# Nanobody mutations against glycine cleavage system H protein

A tyrosine on a beta strand is the landmark of this site on bacterial glycine cleavage system H protein, in a surface that mixes acidic side chains with hydrophobic stretches of helix. Every structure and binding outcome here is a computer prediction, and none has been measured.

Target: MKYTDSHEWIILETAELARIGVTNYAQKELGDIVYVELPSVGKTVNAGQEVVVLESTKAAADVYSPVSGEIVEINPNLSSQPELINQSPEQNGWLLKVRLSNPSELDLLMDQTTYQAMLNGA

Starting nanobody: QVQLQESGGGLVQPGGSLRLSCAASGFTNSLYSMSWVRQAPGEGREWVSDISGRGGWTFYADSVKGRFTIARDNVKNTLYLLMDSLKSDDTAVYYCARRDGMRLRRGLTNLHWGQGTQVTVSS

Here is the predicted structure of the unmutated complex.
């Protein structure tokens, strides 16, 4: 699992397919999620592009794509159950899946040890 | 300890350009996103721009998009703001900041602030 400075996670399901969500840290900072704006399937995105909007009782935040590619799936449960992002941010609360157009972009992301160091301020 | 020191401010005519610098020390720079924030006289603080820890991602407020460029040099531990096409509305104290937590859409959360540098556009 790889991580971004803006608190997204990405994990490969296959060599060319990746699943994306927000970290447990991110959902704690945001508070109770009440609305999720997901992109259309088939949309092409670039690494660092805004792709999802999360609205909580406290604020709104953009979710940025960790990688470039094509959106091939969105989580069908989030329109009726946005709280899955709070309850299971790194499993059932996944946001979208991307077919990678540039796999080398994964090498620019943080591993778990580096991400944890950032969270601890070390 | 975290230390942020801005420089490069000054008086400039409308349409002119400036480059602000921020010397950043006391932390591993590549692990933190960094920001520029400004405060005009009598106003609240306004988020201007963010850059990711590794410098690959940049974000801009609508009021400066297309005119300002954020950059960083993690070898020199320096953050930059290149300001072009300056307007009187850009007159403010500009602060360098390190983000210590999550960025919300307003952009001002979880920031550790520098001392600021004055930019004055043609008056």
């Amino acid at each position: 699992m790889k991580y971004t400075d803006s608190h997204e996670w990405i994990i490969l399901e296959t060599a060319e397919l990746a699943r994306i969500g927000v970290t447990n840290y991110a959902q704690k900072e945001l508070g109770d999620i009440v609305y999720v704006e997901l992109p259309s399937v088939g949309k092409t995105v670039n690494a660092g592009q805004e792709v999802v909007v999360l609205e909580s009782t406290k604020a709104a935040a953009d979710v940025y794509s960790p990688v470039s590619g094509e959106i091939v799936e969105i989580n069908p449960n989030l329109s009726s159950q946005p709280e899955l992002i709070n309850q299971s941010p790194e499993q059932n609360g996944w946001l979208l899946k991307v077919r990678l157009s540039n796999p080398s972009e994964l090498d620019l992301l943080m591993d778990q040890t580096t991400y944890q160091a950032m969270l601890n301020g070390a | 300890q975290v230390q942020l020191q801005e420089s490069g401010g000054g008086l400039v005519q409308p349409g002119g350009s400036l480059r602000l610098s921020c010397a950043a020390s006391g932390f591993t720079n590549s692990l933190y996103s960094m920001s520029w924030v400004r405060q005009a006289p009598g106003e609240g603080r306004e988020w201007v721009s963010d850059i990711s820890g590794r410098g690959g991602w940049t974000f801009y407020a609508d009021s400066v998009k297309g005119r300002f460029t954020i950059a960083r040099d993690n070898v020199k531990n320096t953050l930059y703001l290149l300001m072009d096409s300056l307007k009187s509305d850009d007159t403010a104290v500009y602060y360098c900041a390190r983000r210590d937590g999550m960025r919300l859409r307003r952009g001002l959360t979880n920031l550790h602030w520098g001392q600021g540098t004055q930019v004055t556009v043609s008056s």

Numbering runs sequentially along each chain, without an antibody scheme. Mutations are always in the nanobody, and each mutant is compared with the parent sequence, meaning the best design so far.

## R54->I + F59->I

R54->I + F59->I, both in CDR2, is predicted to bind worse. In the parent sequence, R54 only grazes target D5 and L108, while F59 rests on the landmark tyrosine, Y64. Losing that aromatic pairing may be the cost, but the mutant has no reliable pose to check.

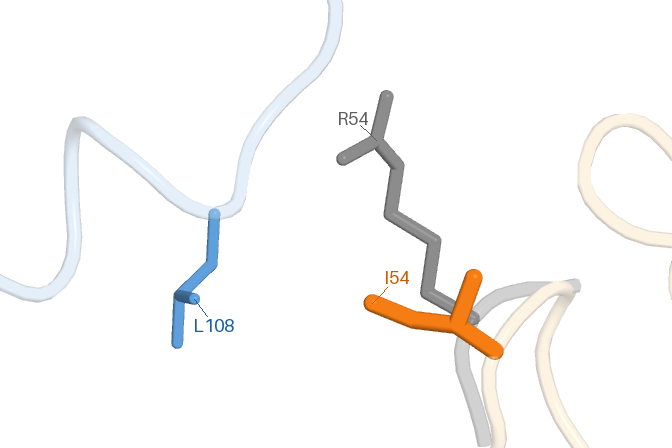
R54->I overlaid on the parent pose near target L108, with the old side chain gray, the new one orange and target residues blue. Dashes in these pictures mark polar contacts in a single prediction; only those that persist from model to model count as bonds in the text.

## W57->Y + M102->N

Predicted affinity is lower for W57->Y + M102->N. W57 in CDR2 covers target T4, A47, G48 and Y64 through P66, and M102 in CDR3 lies against target H7, A26, E29 and L30. The new contacts are uncertain, but smaller, more polar side chains probably fill these patches less well.

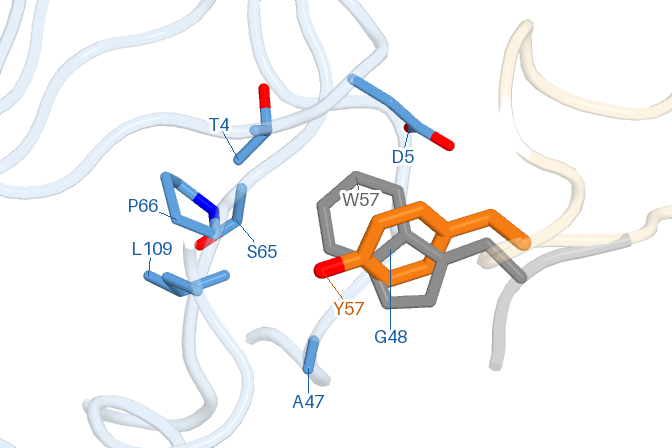
W57->Y beside target T4, A47, G48 and P66.

## W57->F + G101->F

W57->F + G101->F is also predicted to bind worse, with no dependable pose. Phenylalanine offers less surface than the indole of W57. It may also crowd CDR3 where G101 skims target H7 and Y25, so either mutation could be responsible.

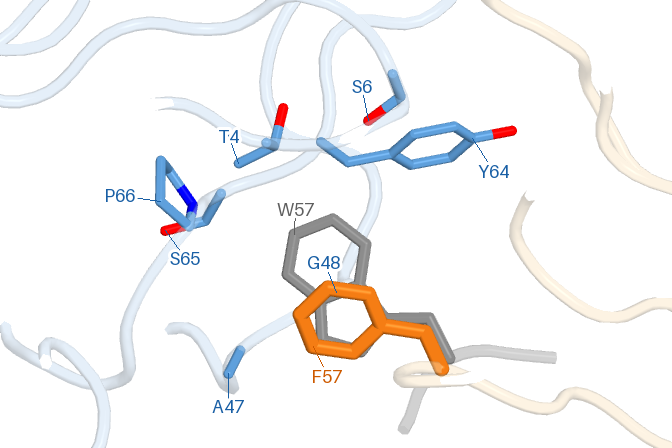
W57->F with target T4, G48, Y64 and P66.

## L31->V + R103->S

With L31->V + R103->S, predicted affinity drops. L31 in CDR1 brushes target T114 and M118, and R103 in CDR3 hydrogen bonds to target Y64. Both replacements are shorter and may fall out of reach, although the mutant's placement is unresolved.

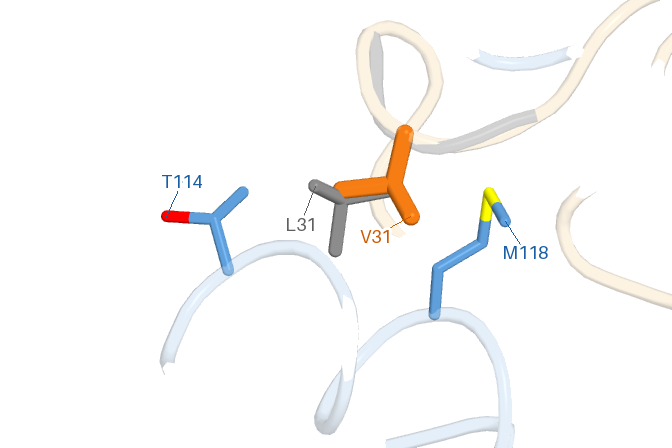
L31->V overlaid on the parent pose near target T114 and M118.

## M102->F + R105->G

The CDR3 mutant M102->F + R105->G is predicted to bind worse. R105 normally lies across target V53, A60 and A61, pairs its backbone with A60 and forms a salt bridge with D62. No clear pose emerges, but glycine cannot make that bridge, and a rigid ring may fit less easily than flexible M102.

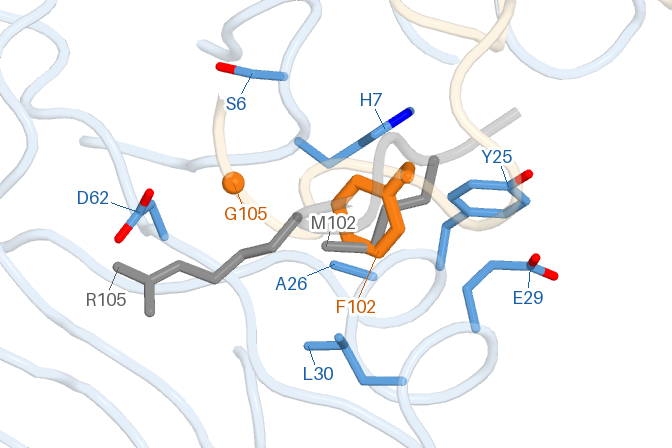
M102->F + R105->G with target H7, E29, L30 and D62.

## R54->M + R105->H

R54->M + R105->H lowers predicted affinity, so the starting nanobody remains the parent sequence. R54 has little contact to lose. Histidine is shorter than arginine and mostly neutral, making it a likely poor partner for target D62, though there is no trustworthy pose to confirm this.

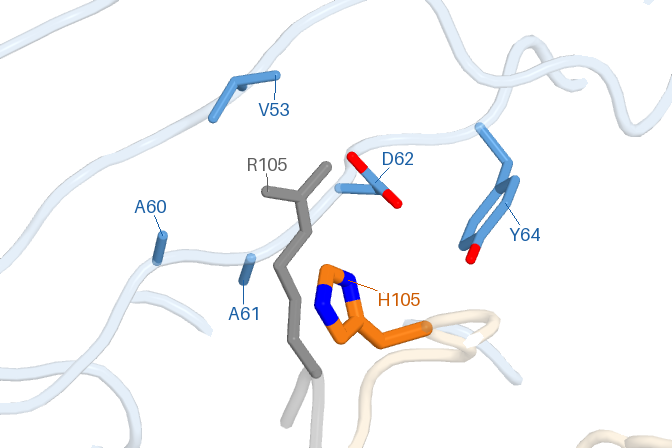
R105->H near target V53, A60 and D62.

## Y32->F + N110->F

Y32->F + N110->F is predicted to bind better and becomes the parent sequence. In CDR1, position 32 trades a hydrogen bond to the backbone of target G121 for packing against M118 and G121. In CDR3, N110 grazes target E29, whereas F110 has no consistent partner.

Elsewhere, binder L31 meets target A117, S33 hydrogen bonds to target D5, and the D100 backbone bonds to target H7, while R105 leaves target A61. The gain may come from this wider settling of the loops.

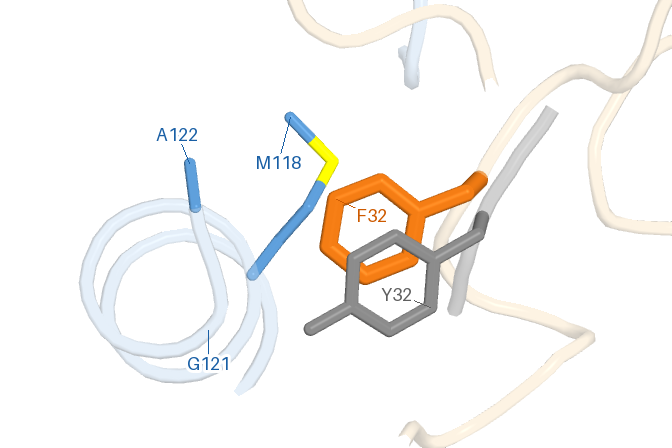
Y32->F beside target M118, G121 and A122.

## M102->Y + R103->W

Predicted affinity is far lower with M102->Y + R103->W. In the parent sequence, M102 now also touches target A61 and makes a backbone hydrogen bond to target E29, while R103 leans on target Y64. Two bulky rings may not fit this close-packed stretch, and the mutant cannot be placed reliably.

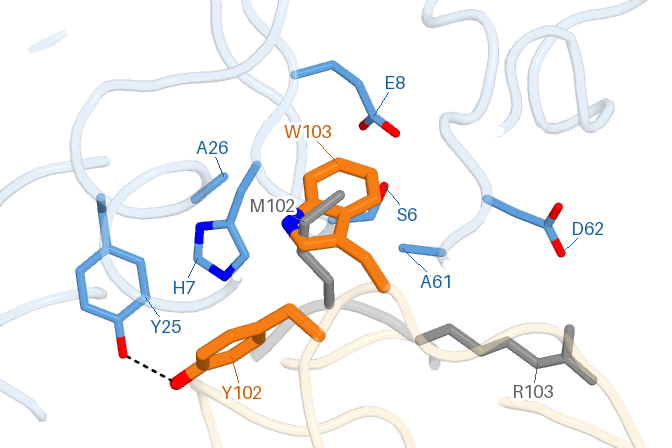
M102->Y + R103->W among target H7, Y25, A26 and D62.

## R103->W + R105->K

R103->W + R105->K is predicted to bind much worse, and its pose is uncertain. Lysine keeps the charge that suits target D62 but lacks arginine's flat, multiply hydrogen-bonding tip. Tryptophan again replaces the arginine beside target Y64, which makes it a suspect without isolating it.

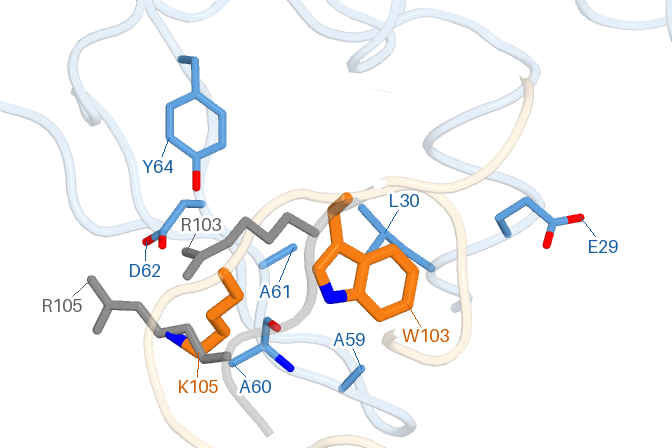
R103->W + R105->K near target A60, D62 and Y64.

## R103->Y + L104->Y

R103->Y + L104->Y brings a large fall in predicted affinity. The original residues rest on target Y64 and A59, respectively, and the new contacts are unresolved. Every aromatic tried at 103 accompanies a large loss, suggesting a preference for a slender, flexible side chain, although a second mutation is always present.

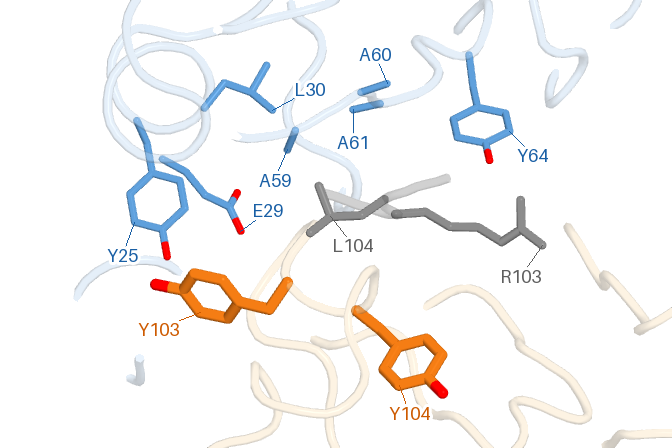
R103->Y + L104->Y overlaid on the parent pose near target A59 and Y64.

## N29->F + F32->Y

Predicted affinity is higher for the CDR1 pair N29->F + F32->Y, and both carry forward. The restored tyrosine keeps the packing against target M118 and G121 and adds hydrogen bonds to the backbones of M118 and A122. Binder D100 loses a backbone bond to target Y25, and position 29 has no stable contact before or after.

This parent sequence differs from the start only by F29 and F110. Neither holds the target directly, so their joint benefit may be an effect on loop shape.

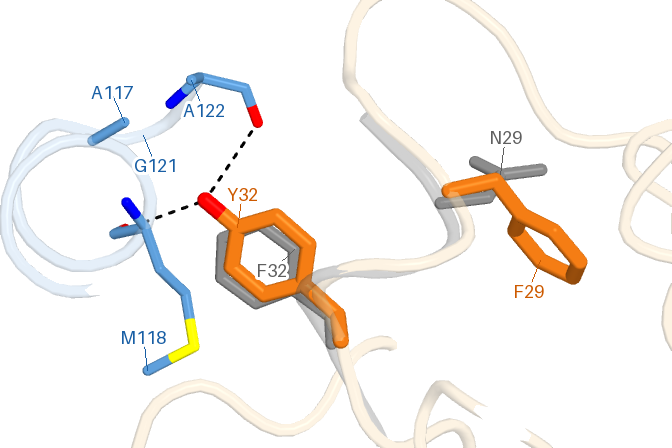
N29->F + F32->Y with target M118, G121 and A122.

## F27->V + Y32->W

F27->V + Y32->W is predicted to bind far worse. W32 keeps none of the tyrosine's packing or hydrogen bonds, and V27 gives up a glancing contact with target G121 and A122. Binder T28 and M102 also lose backbone bonds, to target A122 and E29. New bonds to target H7 and D62 apparently cannot offset the loosening of CDR1.

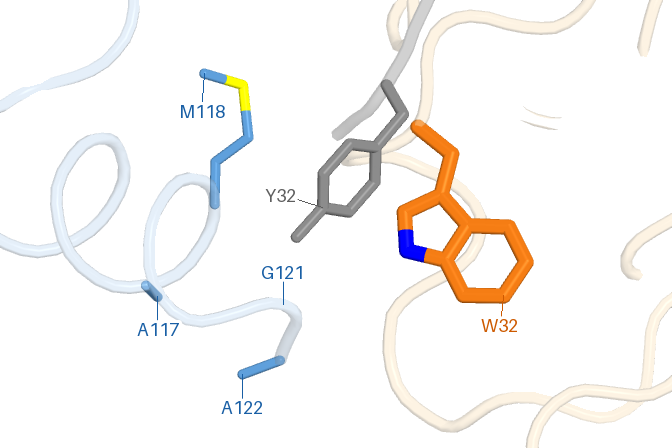
Y32->W near target M118, G121 and A122.

## G55->Q + D100->F

G55->Q + D100->F is predicted to bind far better and becomes the parent sequence. Where G55 in CDR2 has no lasting contact, glutamine reaches target T4 and L109 and hydrogen bonds to the L108 backbone. In CDR3, D100 offers a backbone bond to target H7, whereas F100 nestles among H7, Y25, M118, L119 and A122. That largely nonpolar patch plausibly suits a ring better than a carboxylate.

Binder Y32 and R98 also gain bonds to the backbone of target G121, and R103 pairs backbones with target D62, while binder T28 and R54 each lose a bond. Both mutations add contacts, so the credit cannot be separated.

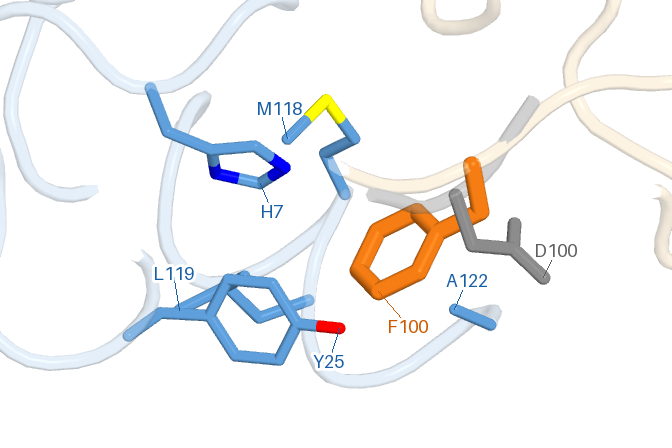
D100->F among target H7, Y25, M118, L119 and A122.

## Q55->D + F59->M

Predicted affinity falls sharply with Q55->D + F59->M. The shorter D55 touches target L108 but loses the hydrogen bond and the contacts with T4 and L109. It also brings negative charge toward an acidic region. M59 still meets target Y64, though without a ring, and binder R98, L104 and L111 each shed a contact.

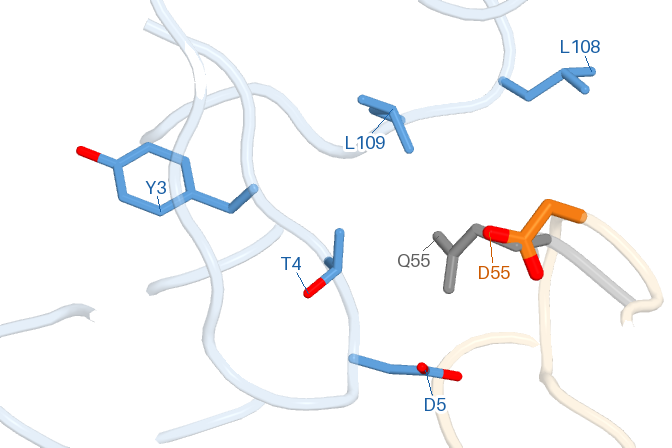
Q55->D beside target T4, D5, L108 and L109.

## L31->W + S52->H

L31->W + S52->H is predicted to bind worse. Locally both gain: W31 adds target T114 to A117 and M118, and H52 in CDR2 presses on target D5 and hydrogen bonds to S6. However, binder Y32 loses its bonds to target G121 and A122, and binder S33 its bond to D5. The added bulk seems to displace more useful interactions.

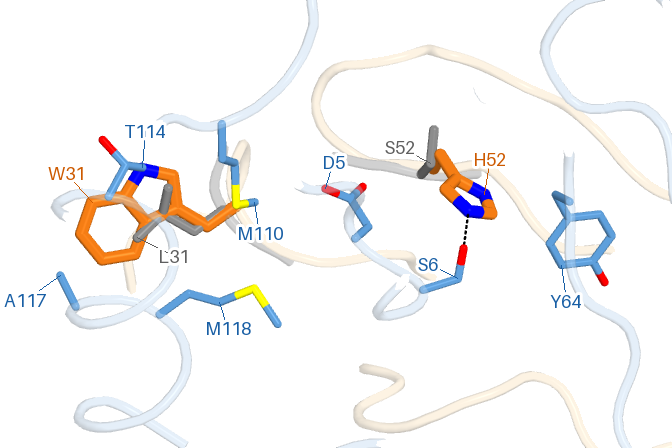
L31->W + S52->H with target D5, S6, T114 and M118.

## S33->N + R105->Y

For S33->N + R105->Y, predicted affinity is much lower. N33 in CDR1 fails to keep serine's hydrogen bond to target D5. Y105 retains the backbone pairing with target A60 but replaces the D62 salt bridge with a hydrogen bond. Binder R103 takes over the bridge, yet F100 slips from target M118 and A122, and R98 lets go of target G121.

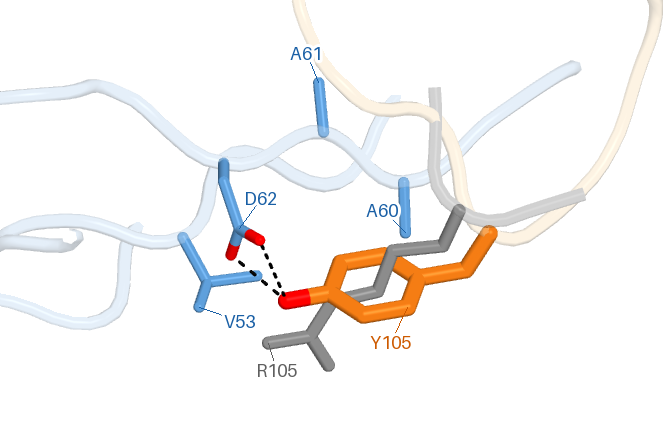
R105->Y beside target V53, A60, A61 and D62.

## S52->D + F59->Y

S52->D + F59->Y is predicted to bind far worse. D52 puts a carboxylate next to target D5, making repulsion the likeliest cause. Y59 stays on target Y64 and adds a bond to the G48 backbone, so it may be harmless alone. Binder Q55 and R103 lose their hydrogen bonds to target L108 and Y64.

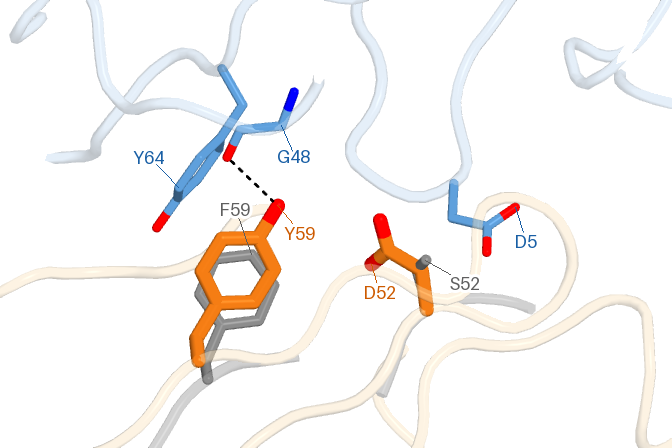
S52->D + F59->Y with target D5, G48 and Y64.

## Y32->A + R105->G

Y32->A + R105->G gives far lower predicted affinity and no credible pose. It removes both the phenol that bonds to the backbone of target M118, G121 and A122 and the charge that pairs with target D62, probably releasing two anchors at once.

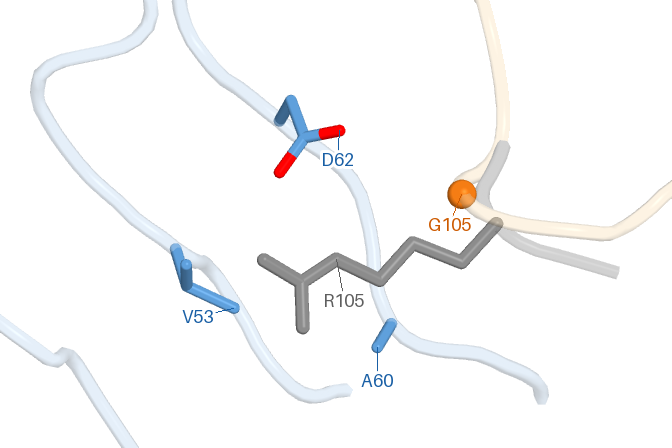
R105->G near target V53, A60 and D62.

## What this target wants from a binder

The best design is N29->F + G55->Q + D100->F + N110->F. It is predicted to bind far better than the start, with a confidently modelled interface.

Final nanobody: QVQLQESGGGLVQPGGSLRLSCAASGFTFSLYSMSWVRQAPGEGREWVSDISGRQGWTFYADSVKGRFTIARDNVKNTLYLLMDSLKSDDTAVYYCARRFGMRLRRGLTFLHWGQGTQVTVSS

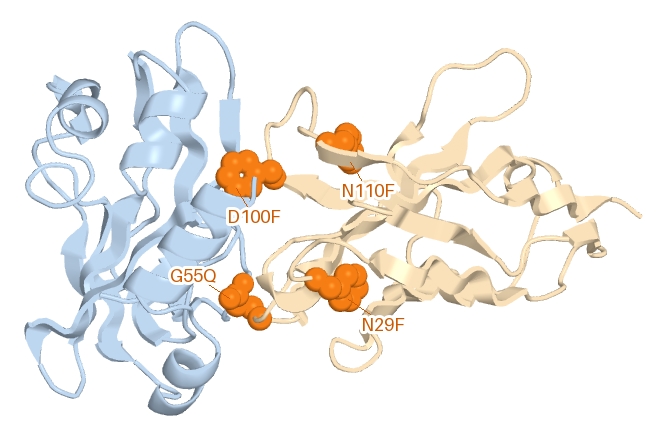
The final complex, with the target pale blue, the nanobody pale orange and side chains that differ from the start as orange spheres.

The predictions favor fitted hydrophobic side chains: binder F100 among target H7, Y25 and M118, flexible M102 against target A26 and L30, and W57 and F59 around target Y64. They also favor polar groups of suitable reach, with Y32 and Q55 bonding to target backbone, S33 to target D5, and R103 and R105 engaging the target strand at Y64 and D62.

Because the mutations come in pairs, these preferences are inferences. On that basis, the predictions argue against acidic residues at binder 52 and 55, rings at 102 through 105, extra bulk around 31 to 33, and trimming the side chains at 32, 57 or 105.